# Mutating a minibinder against ribosomal protein uL11m

The target was large ribosomal subunit protein uL11m from green plants (Viridiplantae).

Target sequence: MSTSGKLLQSSIKLIVPAGGAKPAPPVGPAIGQAGLNLMQFCKDFNARTEKYVPETPMRCQIRAFRDKSYEFTVKTPRTSWFIKRCAGVEKSSQQPGHKVQGVITLKHVYHIAAVKQADQPNMSLRAWCESILAQCKSMGIAVVRDEAAAKAFPRDGSMPAAGS

Starting binder sequence: GFSEEELDEVADKLEKIINELFSSEEYEKAIKKQDKEILEKAREKFEKYLKKYKKNKDKDALAKAFDLREDLLDELAEAQ

Predicted structure:
Amino acid sequence: MSTSGKLLQSSIKLIVPAGGAKPAPPVGPAIGQAGLNLMQFCKDFNARTEKYVPETPMRCQIRAFRDKSYEFTVKTPRTSWFIKRCAGVEKSSQQPGHKVQGVITLKHVYHIAAVKQADQPNMSLRAWCESILAQCKSMGIAVVRDEAAAKAFPRDGSMPAAGS
Amino acid sequence: GFSEEELDEVADKLEKIINELFSSEEYEKAIKKQDKEILEKAREKFEKYLKKYKKNKDKDALAKAFDLREDLLDELAEAQ
């Protein structure tokens, strides 16, 4: 909550693992550079993210004020993280050409969209679903109707015709 | 996988989403000059990567544009 009595000094964006904020890079330099209390931030962040699965890469925006106080907001991980997790693609190397990197289902798309809409409610659930479908295409992730289709989907790098 | 034509459509959809957000009531309600400047700088960064994709068909630039879209959404939410 910003008030009329506080002047924003800087805004910091970090990805911080849930429950895992430590006074080490990347948190340490970012918080220390802003002149904020590093130990206090780590305790506050870890307490606020206690309810999430540990090590989930939460997006964090920190507003540092000139009086050395701060506020921060915790947002869900990037959409790309959810897509990779659902497809099981975390550290795969990129293959030559236009190969499919993984497969997710429409149910996955709806679940991700629901989570992201909670962060940004000014986009409808449909708009989030459409955006996630587009992002999957950009990542080489195929989207199929259900788990049976996902299980049957070839992983040889070919992209099936529409309606696969 | 996806053809250049399919990825071009994805890039166009992404661009349209961002343009609509910057003409939205949420943007108009970002009333502080400082917040507006932050949003415009974030938009310029997003547009740089989208343009890089359009010129070079660089898939990494398109992936970066999607990440920057989420940064823009965060800034809009914080400007409220």

All structures and binding outcomes here were predicted by a model, and none was measured.

## 1. R69K

Binder Arg69, on the fourth helix, hydrogen-bonded to target Ser131. Replacing it with lysine made the candidate more likely to bind, by the model.

Lys69 kept that bond. Binder Ile17 also settled against Ser131, while binder Glu75 lost a hydrogen bond to target Gln61. Lysine's smaller charged tip may have allowed a closer fit around the serine. This candidate became the baseline.

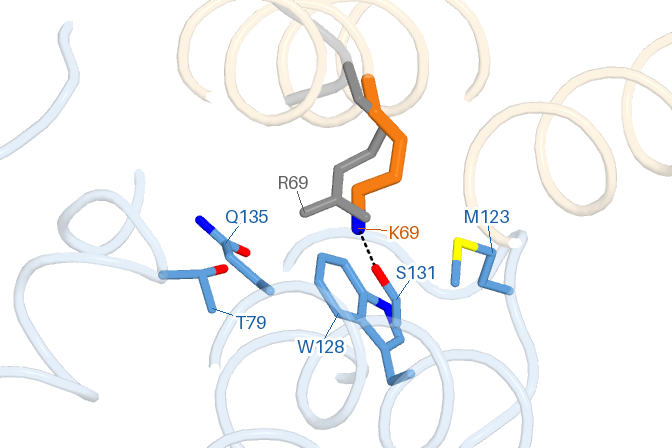
R69K, with the old side chain in gray, the new one in orange, and target residues including Trp128, Ser131 and Gln135 in blue. Here and below, any dashes link polar atoms that lie close in one sampled model; the discussion ignores those that don't recur across predictions.

## 2. D67E

Binder Asp67, on the same helix, lay against target Arg78 and formed a salt bridge with it. With glutamate there, the model found binding about as likely as before.

Glu67 still touched Arg78 but lacked the salt bridge, while binder Asp74 gained one with target Lys75. The loss and gain may have balanced. The baseline stayed unchanged.

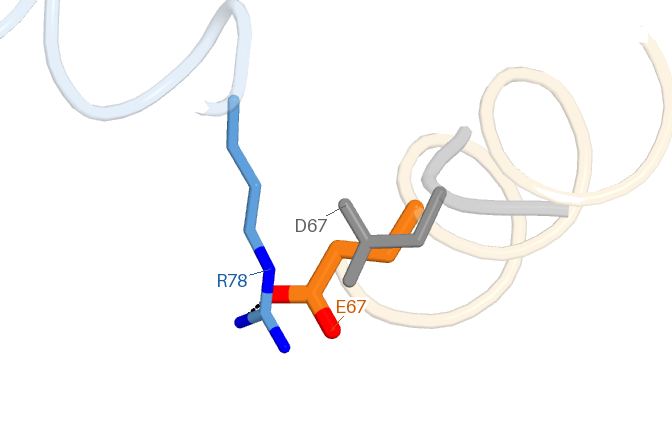
D67E beside target Arg78.

## 3. E70L and L76I

Two fourth-helix residues changed together. Binder Glu70 had touched target Arg78, formed a salt bridge with Lys116, and hydrogen-bonded to the backbone and side chain of Thr79. Binder Leu76 had only grazed target Asn122. By the model, the candidate was far less likely to bind.

No reliable bound arrangement emerged. Leucine's side chain can neither pair with a charge nor accept hydrogen bonds, making E70L the likelier cause, although L76I was not tested separately. Both were dropped.

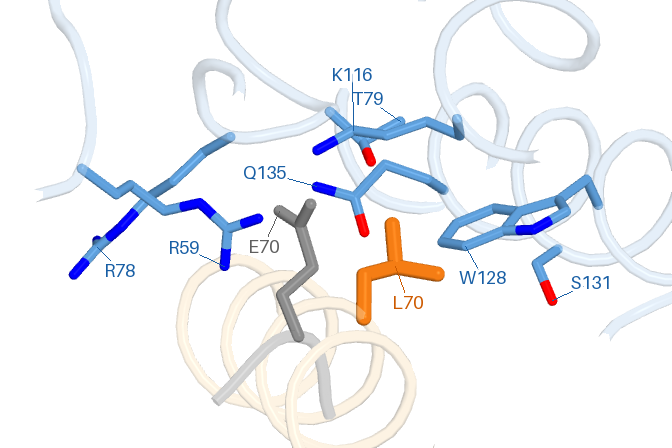
E70L among target residues including Arg78, Thr79 and Lys116.

## 4. L62P

Proline replaced binder Leu62, which rested against target Ser138 from early in the fourth helix. Binding became far less likely in the prediction.

The model could not place the binder with confidence. Proline lacks the backbone NH that helices use for hydrogen bonding, so it may have distorted the helix as well as removing leucine's contact. Leu62 was retained.

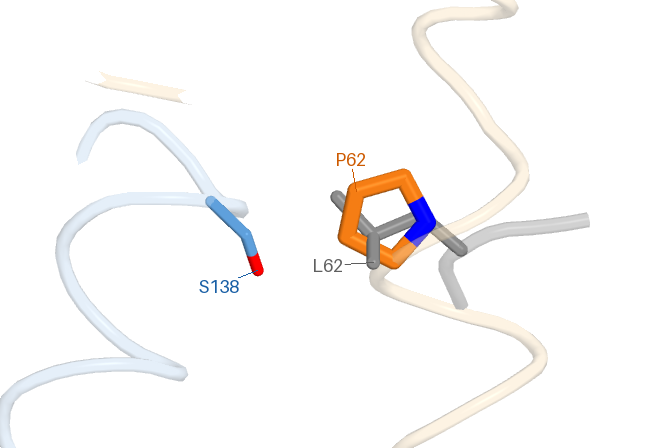
L62P next to target Ser138.

## 5. F66V

Binder Phe66, one helical turn along, lay against target Ala134 and Gln135. The model judged a candidate with valine there far less likely to bind.

Its position on the target was uncertain. Valine is short, branches close to the backbone and is less favorable in helices, so it probably could not cover the surface that the ring had. The baseline kept Phe66.

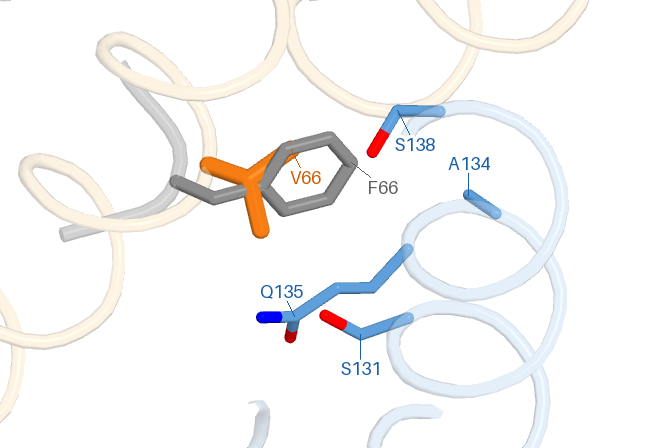
F66V with target Ser131, Ala134, Gln135 and Ser138.

## 6. L73M

Binder Leu73, also on the fourth helix, nestled against target Gln120, Met123 and Trp128. Methionine in its place made binding more likely, according to the model.

Met73 touched the same residues. Elsewhere, binder Asp67 gained a hydrogen bond to target Ser80, and binder Glu75 leaned against target Lys13. A flexible, unbranched chain with a polarizable sulfur may have fitted this largely hydrophobic patch better. L73M joined R69K in the baseline.

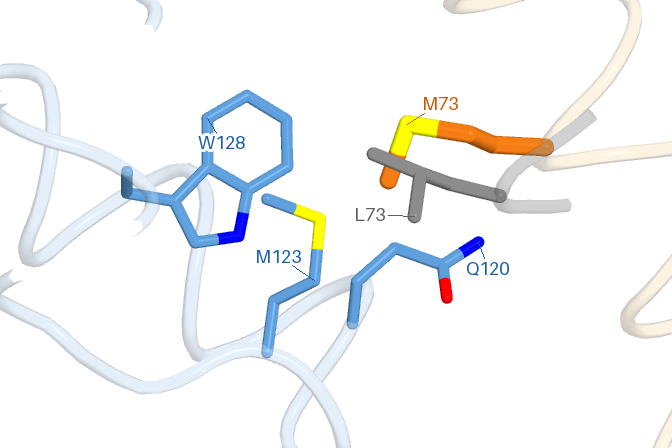
L73M with target Gln120, Met123 and Trp128.

## 7. E26S and E70N

Binder Glu26, on the second helix, had no lasting contact with the target. Binder Glu70 formed salt bridges with target Arg59 and Lys116, touched Arg78 and hydrogen-bonded to Thr79. With serine and asparagine in their respective places, the candidate was predicted to be far less likely to bind.

Ser26 found no steady partner, and Asn70 made only a hydrogen bond to target Gln135. Binder Met73 lost touch with target Trp128. New links from binder Asp67 to target Gln135 and binder Asp71 to target Arg59 evidently did not compensate. Asparagine probably lacked the reach and charge needed at position 70, though E26S may have contributed. Neither was kept.

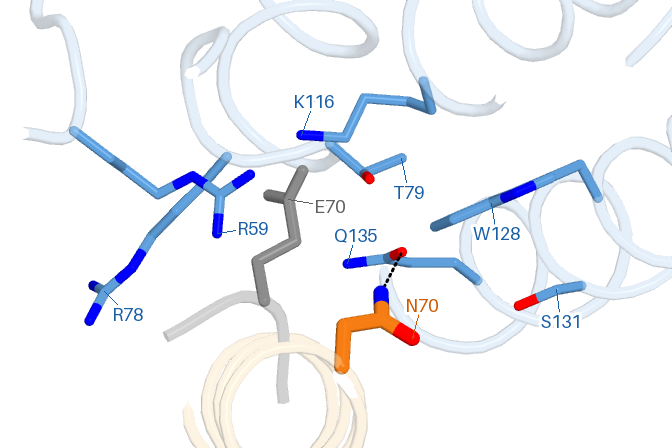
E70N amid target residues including Arg59, Thr79, Lys116 and Gln135.

## 8. F66L

In this baseline, binder Phe66 covered target Ala134, Gln135 and Ser138. Mutation to leucine left the candidate far less likely to bind, by the model.

The prediction gave no dependable complex. Leucine is hydrophobic and well suited to helices, so this result and F66V together suggested that the ring's size or flat shape mattered. Phe66 stayed.

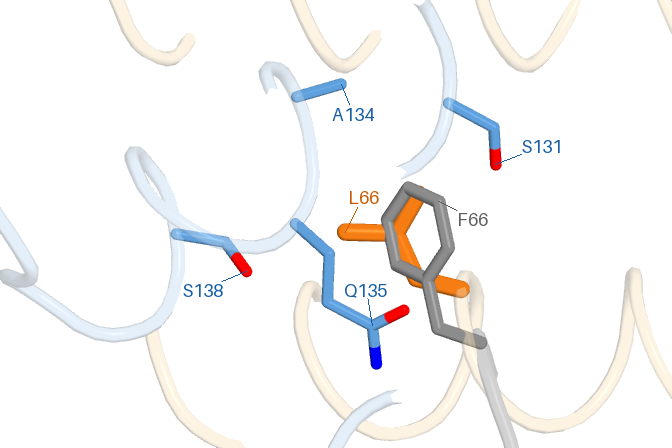
F66L alongside target Ser131, Ala134, Gln135 and Ser138.

## 9. A63K and A77Q

Two alanines on the binder's fourth helix were enlarged. Ala63 had just brushed target Ser138 and Met139, and Ala77 had no consistent partner. The model rated the candidate more likely to bind.

Binder Lys63 now lay against Ser138 and Met139, while binder Gln77 hydrogen-bonded to target Lys75. The longer side chains apparently reached surface that alanine could not, but neither was tested alone, so the gain belonged to the pair. Both entered the baseline.

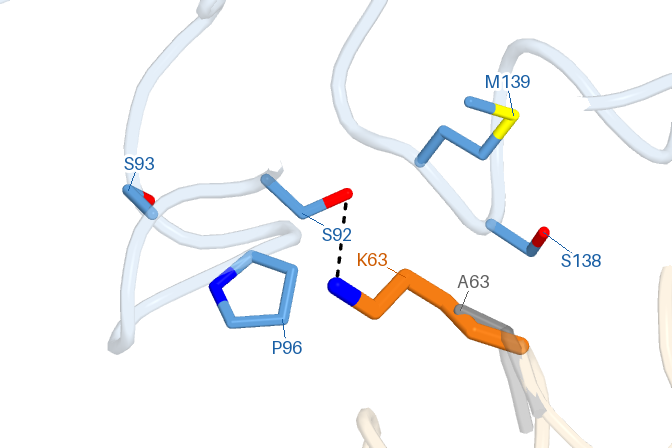
A63K with target residues including Ser138 and Met139.

## 10. K69R

Binder Lys69, hydrogen-bonded to target Ser131, was returned to arginine. By the model, this candidate was less likely to bind.

Arg69 kept the bond, and binder Glu78 gained contact with target Gln61. However, Lys13 on the binder's first helix lost its packing and salt bridge with target Glu130. As in the first candidate, lysine at position 69 went with an extra first-helix contact, suggesting that bulkier arginine hindered that helix's approach. The baseline retained Lys69.

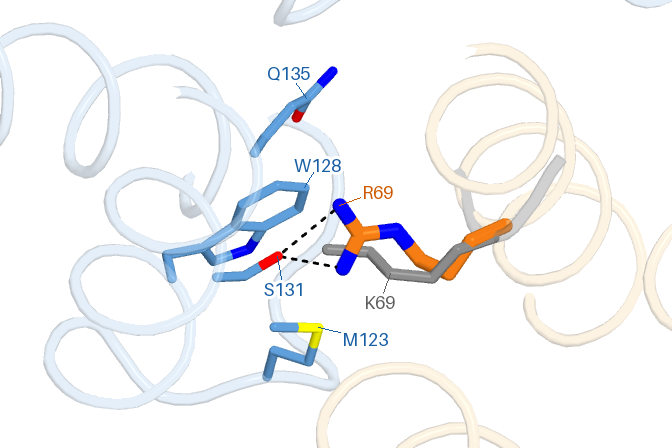
K69R near target Met123, Trp128, Ser131 and Gln135.

## 11. K69R and E75D

The same mutation beside target Ser131 was paired with a shortening of binder Glu75. That fourth-helix residue lay against target Lys13 in a salt bridge and hydrogen-bonded to target Gln61. Binding was predicted to be less likely than for the baseline.

Arg69 still bonded to Ser131, and Asp75 kept both polar links but lost the packing. Binder Gln77 gained a hydrogen bond to the backbone of target Asp119. K69R alone had been unfavorable and could account for the decline, leaving the effect of E75D unclear. Both were discarded.

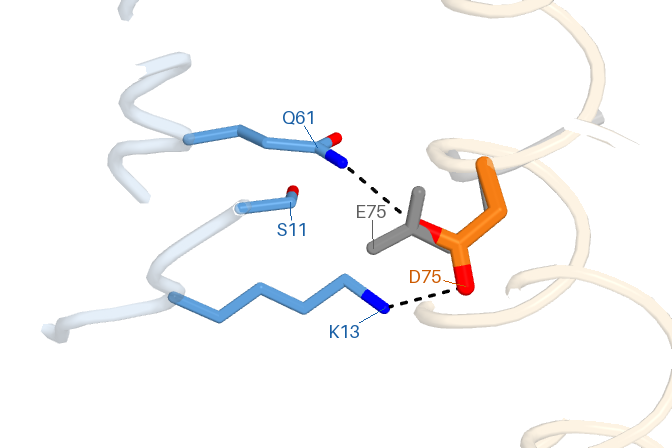
E75D with target Ser11, Lys13 and Gln61.

## 12. F2Y

Phe2, in the binder's N-terminal loop, rested on target Lys137, Gly140 and Ile141. Tyrosine there left the candidate about equally likely to bind in the model.

Tyr2 still touched Lys137 and Gly140, and exchanged packing against Ile141 for a hydrogen bond to its backbone. Such a bond replaces bonds to water, which may explain why it added little. The baseline did not change.

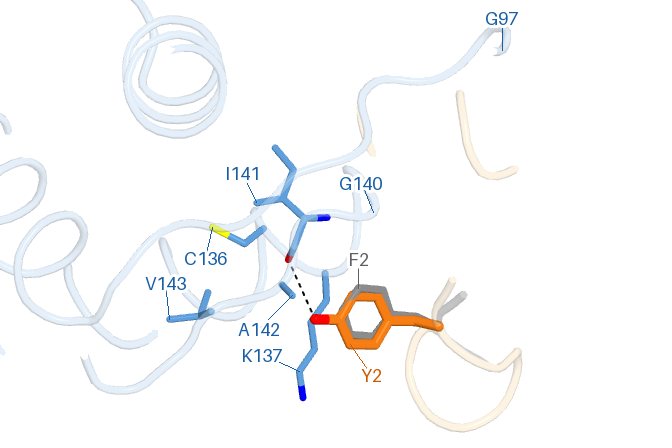
F2Y with target residues including Lys137, Gly140 and Ile141.

## 13. K59S and D74Y

On the binder's fourth helix, Lys59 had no persistent target contact. Binder Asp74 formed salt bridges with target Arg59 and Lys75 and a hydrogen bond with Gln120. The model found the double mutant far less likely to bind.

Ser59 remained unengaged. Tyr74 pressed against target Arg59, Lys75, Asp119 and Gln120, and hydrogen-bonded to Arg59, Thr76 and Asp119, but the salt bridges were gone. Binder Asp35, Asp71 and Glu75 also lost contacts with target Arg63, Lys13 and Gln61, respectively. A bulky, neutral ring probably suited this positively charged patch poorly despite its many contacts, although a cost from K59S could not be excluded. Neither was carried forward.

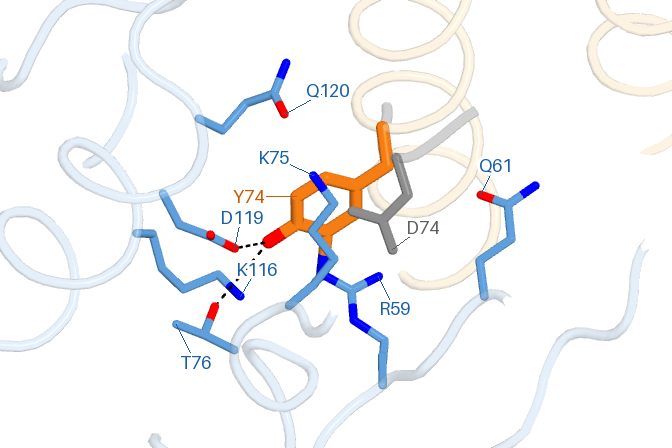
D74Y among target residues including Arg59, Lys75, Asp119 and Gln120.

## 14. F2Y and E78N

Binder Phe2 touched target Lys137, Gly140 and Ile141, while Glu78, near the binder's C terminus, hydrogen-bonded to target Thr73. Mutating both made binding neither clearly more nor less likely, by the model.

Tyr2 touched Lys137 and Gly140, and Asn78 bonded to target Gln61. Binder Asp71 traded packing against target Lys13 for a backbone hydrogen bond, and binder Asp35 lost its salt bridge with target Arg63. Since F2Y alone had changed little, E78N also appeared to be tolerated. The baseline stood.

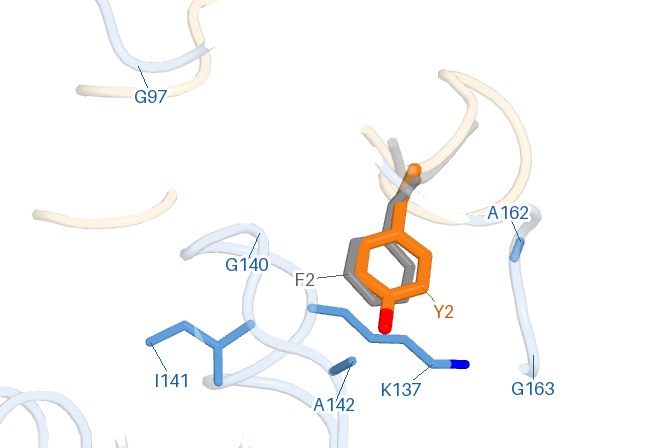
F2Y beside target residues including Lys137, Gly140, Ile141 and Ala142.

## 15. L62V and E70Q

Valine replaced binder Leu62, which touched target Ser138. Glutamine replaced binder Glu70, the partner of target Arg59, Thr79 and Lys116. This candidate was far less likely to bind, according to the model.

No trustworthy placement was found. Glutamine has glutamate's length but no charge, so it could not have kept the salt bridges, while valine may have fallen short of Ser138. Either or both could have been responsible, and both were dropped.

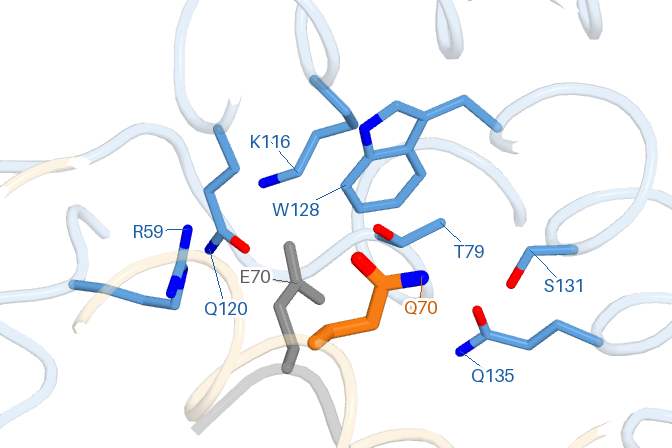
E70Q, overlaid on the earlier design's pose, with target residues including Arg59, Thr79 and Lys116.

## The resulting design and what the target favored

The best design carried R69K, L73M, A63K and A77Q. By the model, it was far more likely to bind than the starting binder, and its interface was predicted with confidence.

Final binder sequence: GFSEEELDEVADKLEKIINELFSSEEYEKAIKKQDKEILEKAREKFEKYLKKYKKNKDKDALKKAFDLKEDLMDELQEAQ

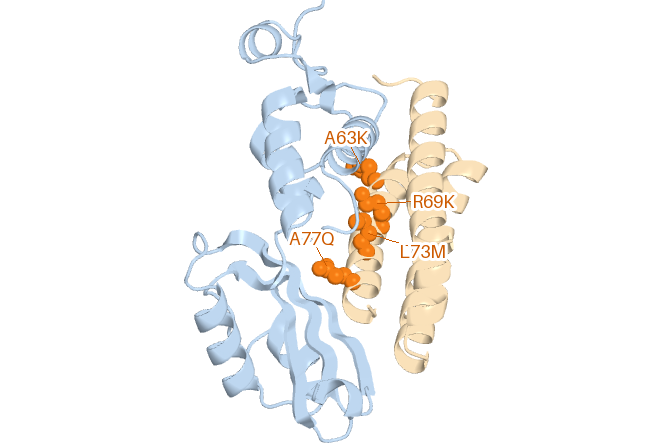
The final complex, with the target in pale blue, the binder in pale orange, and side chains that differ from the start as orange spheres.

The predictions favored an interface carried by the binder's fourth helix. For packing, they preferred phenylalanine at position 66 against target Ala134, Gln135 and Ser138, leucine at 62 beside Ser138, and methionine at 73 against Met123 and Trp128. They also appeared to favor acids facing the target's positive charges, with binder Glu70 at target Arg59 and Lys116, and binder Asp74 at target Arg59 and Lys75. That reading rested on double mutations.

Lysine was preferred to arginine at binder position 69, and Lys63 with Gln77 helped as a pair. Binder positions 2, 67 and 78 tolerated the modest changes tried. The predictions argued against proline at 62, smaller aliphatic side chains at 66 and, less directly, removing the negative charge at 70 or 74, even in exchange for more contacts.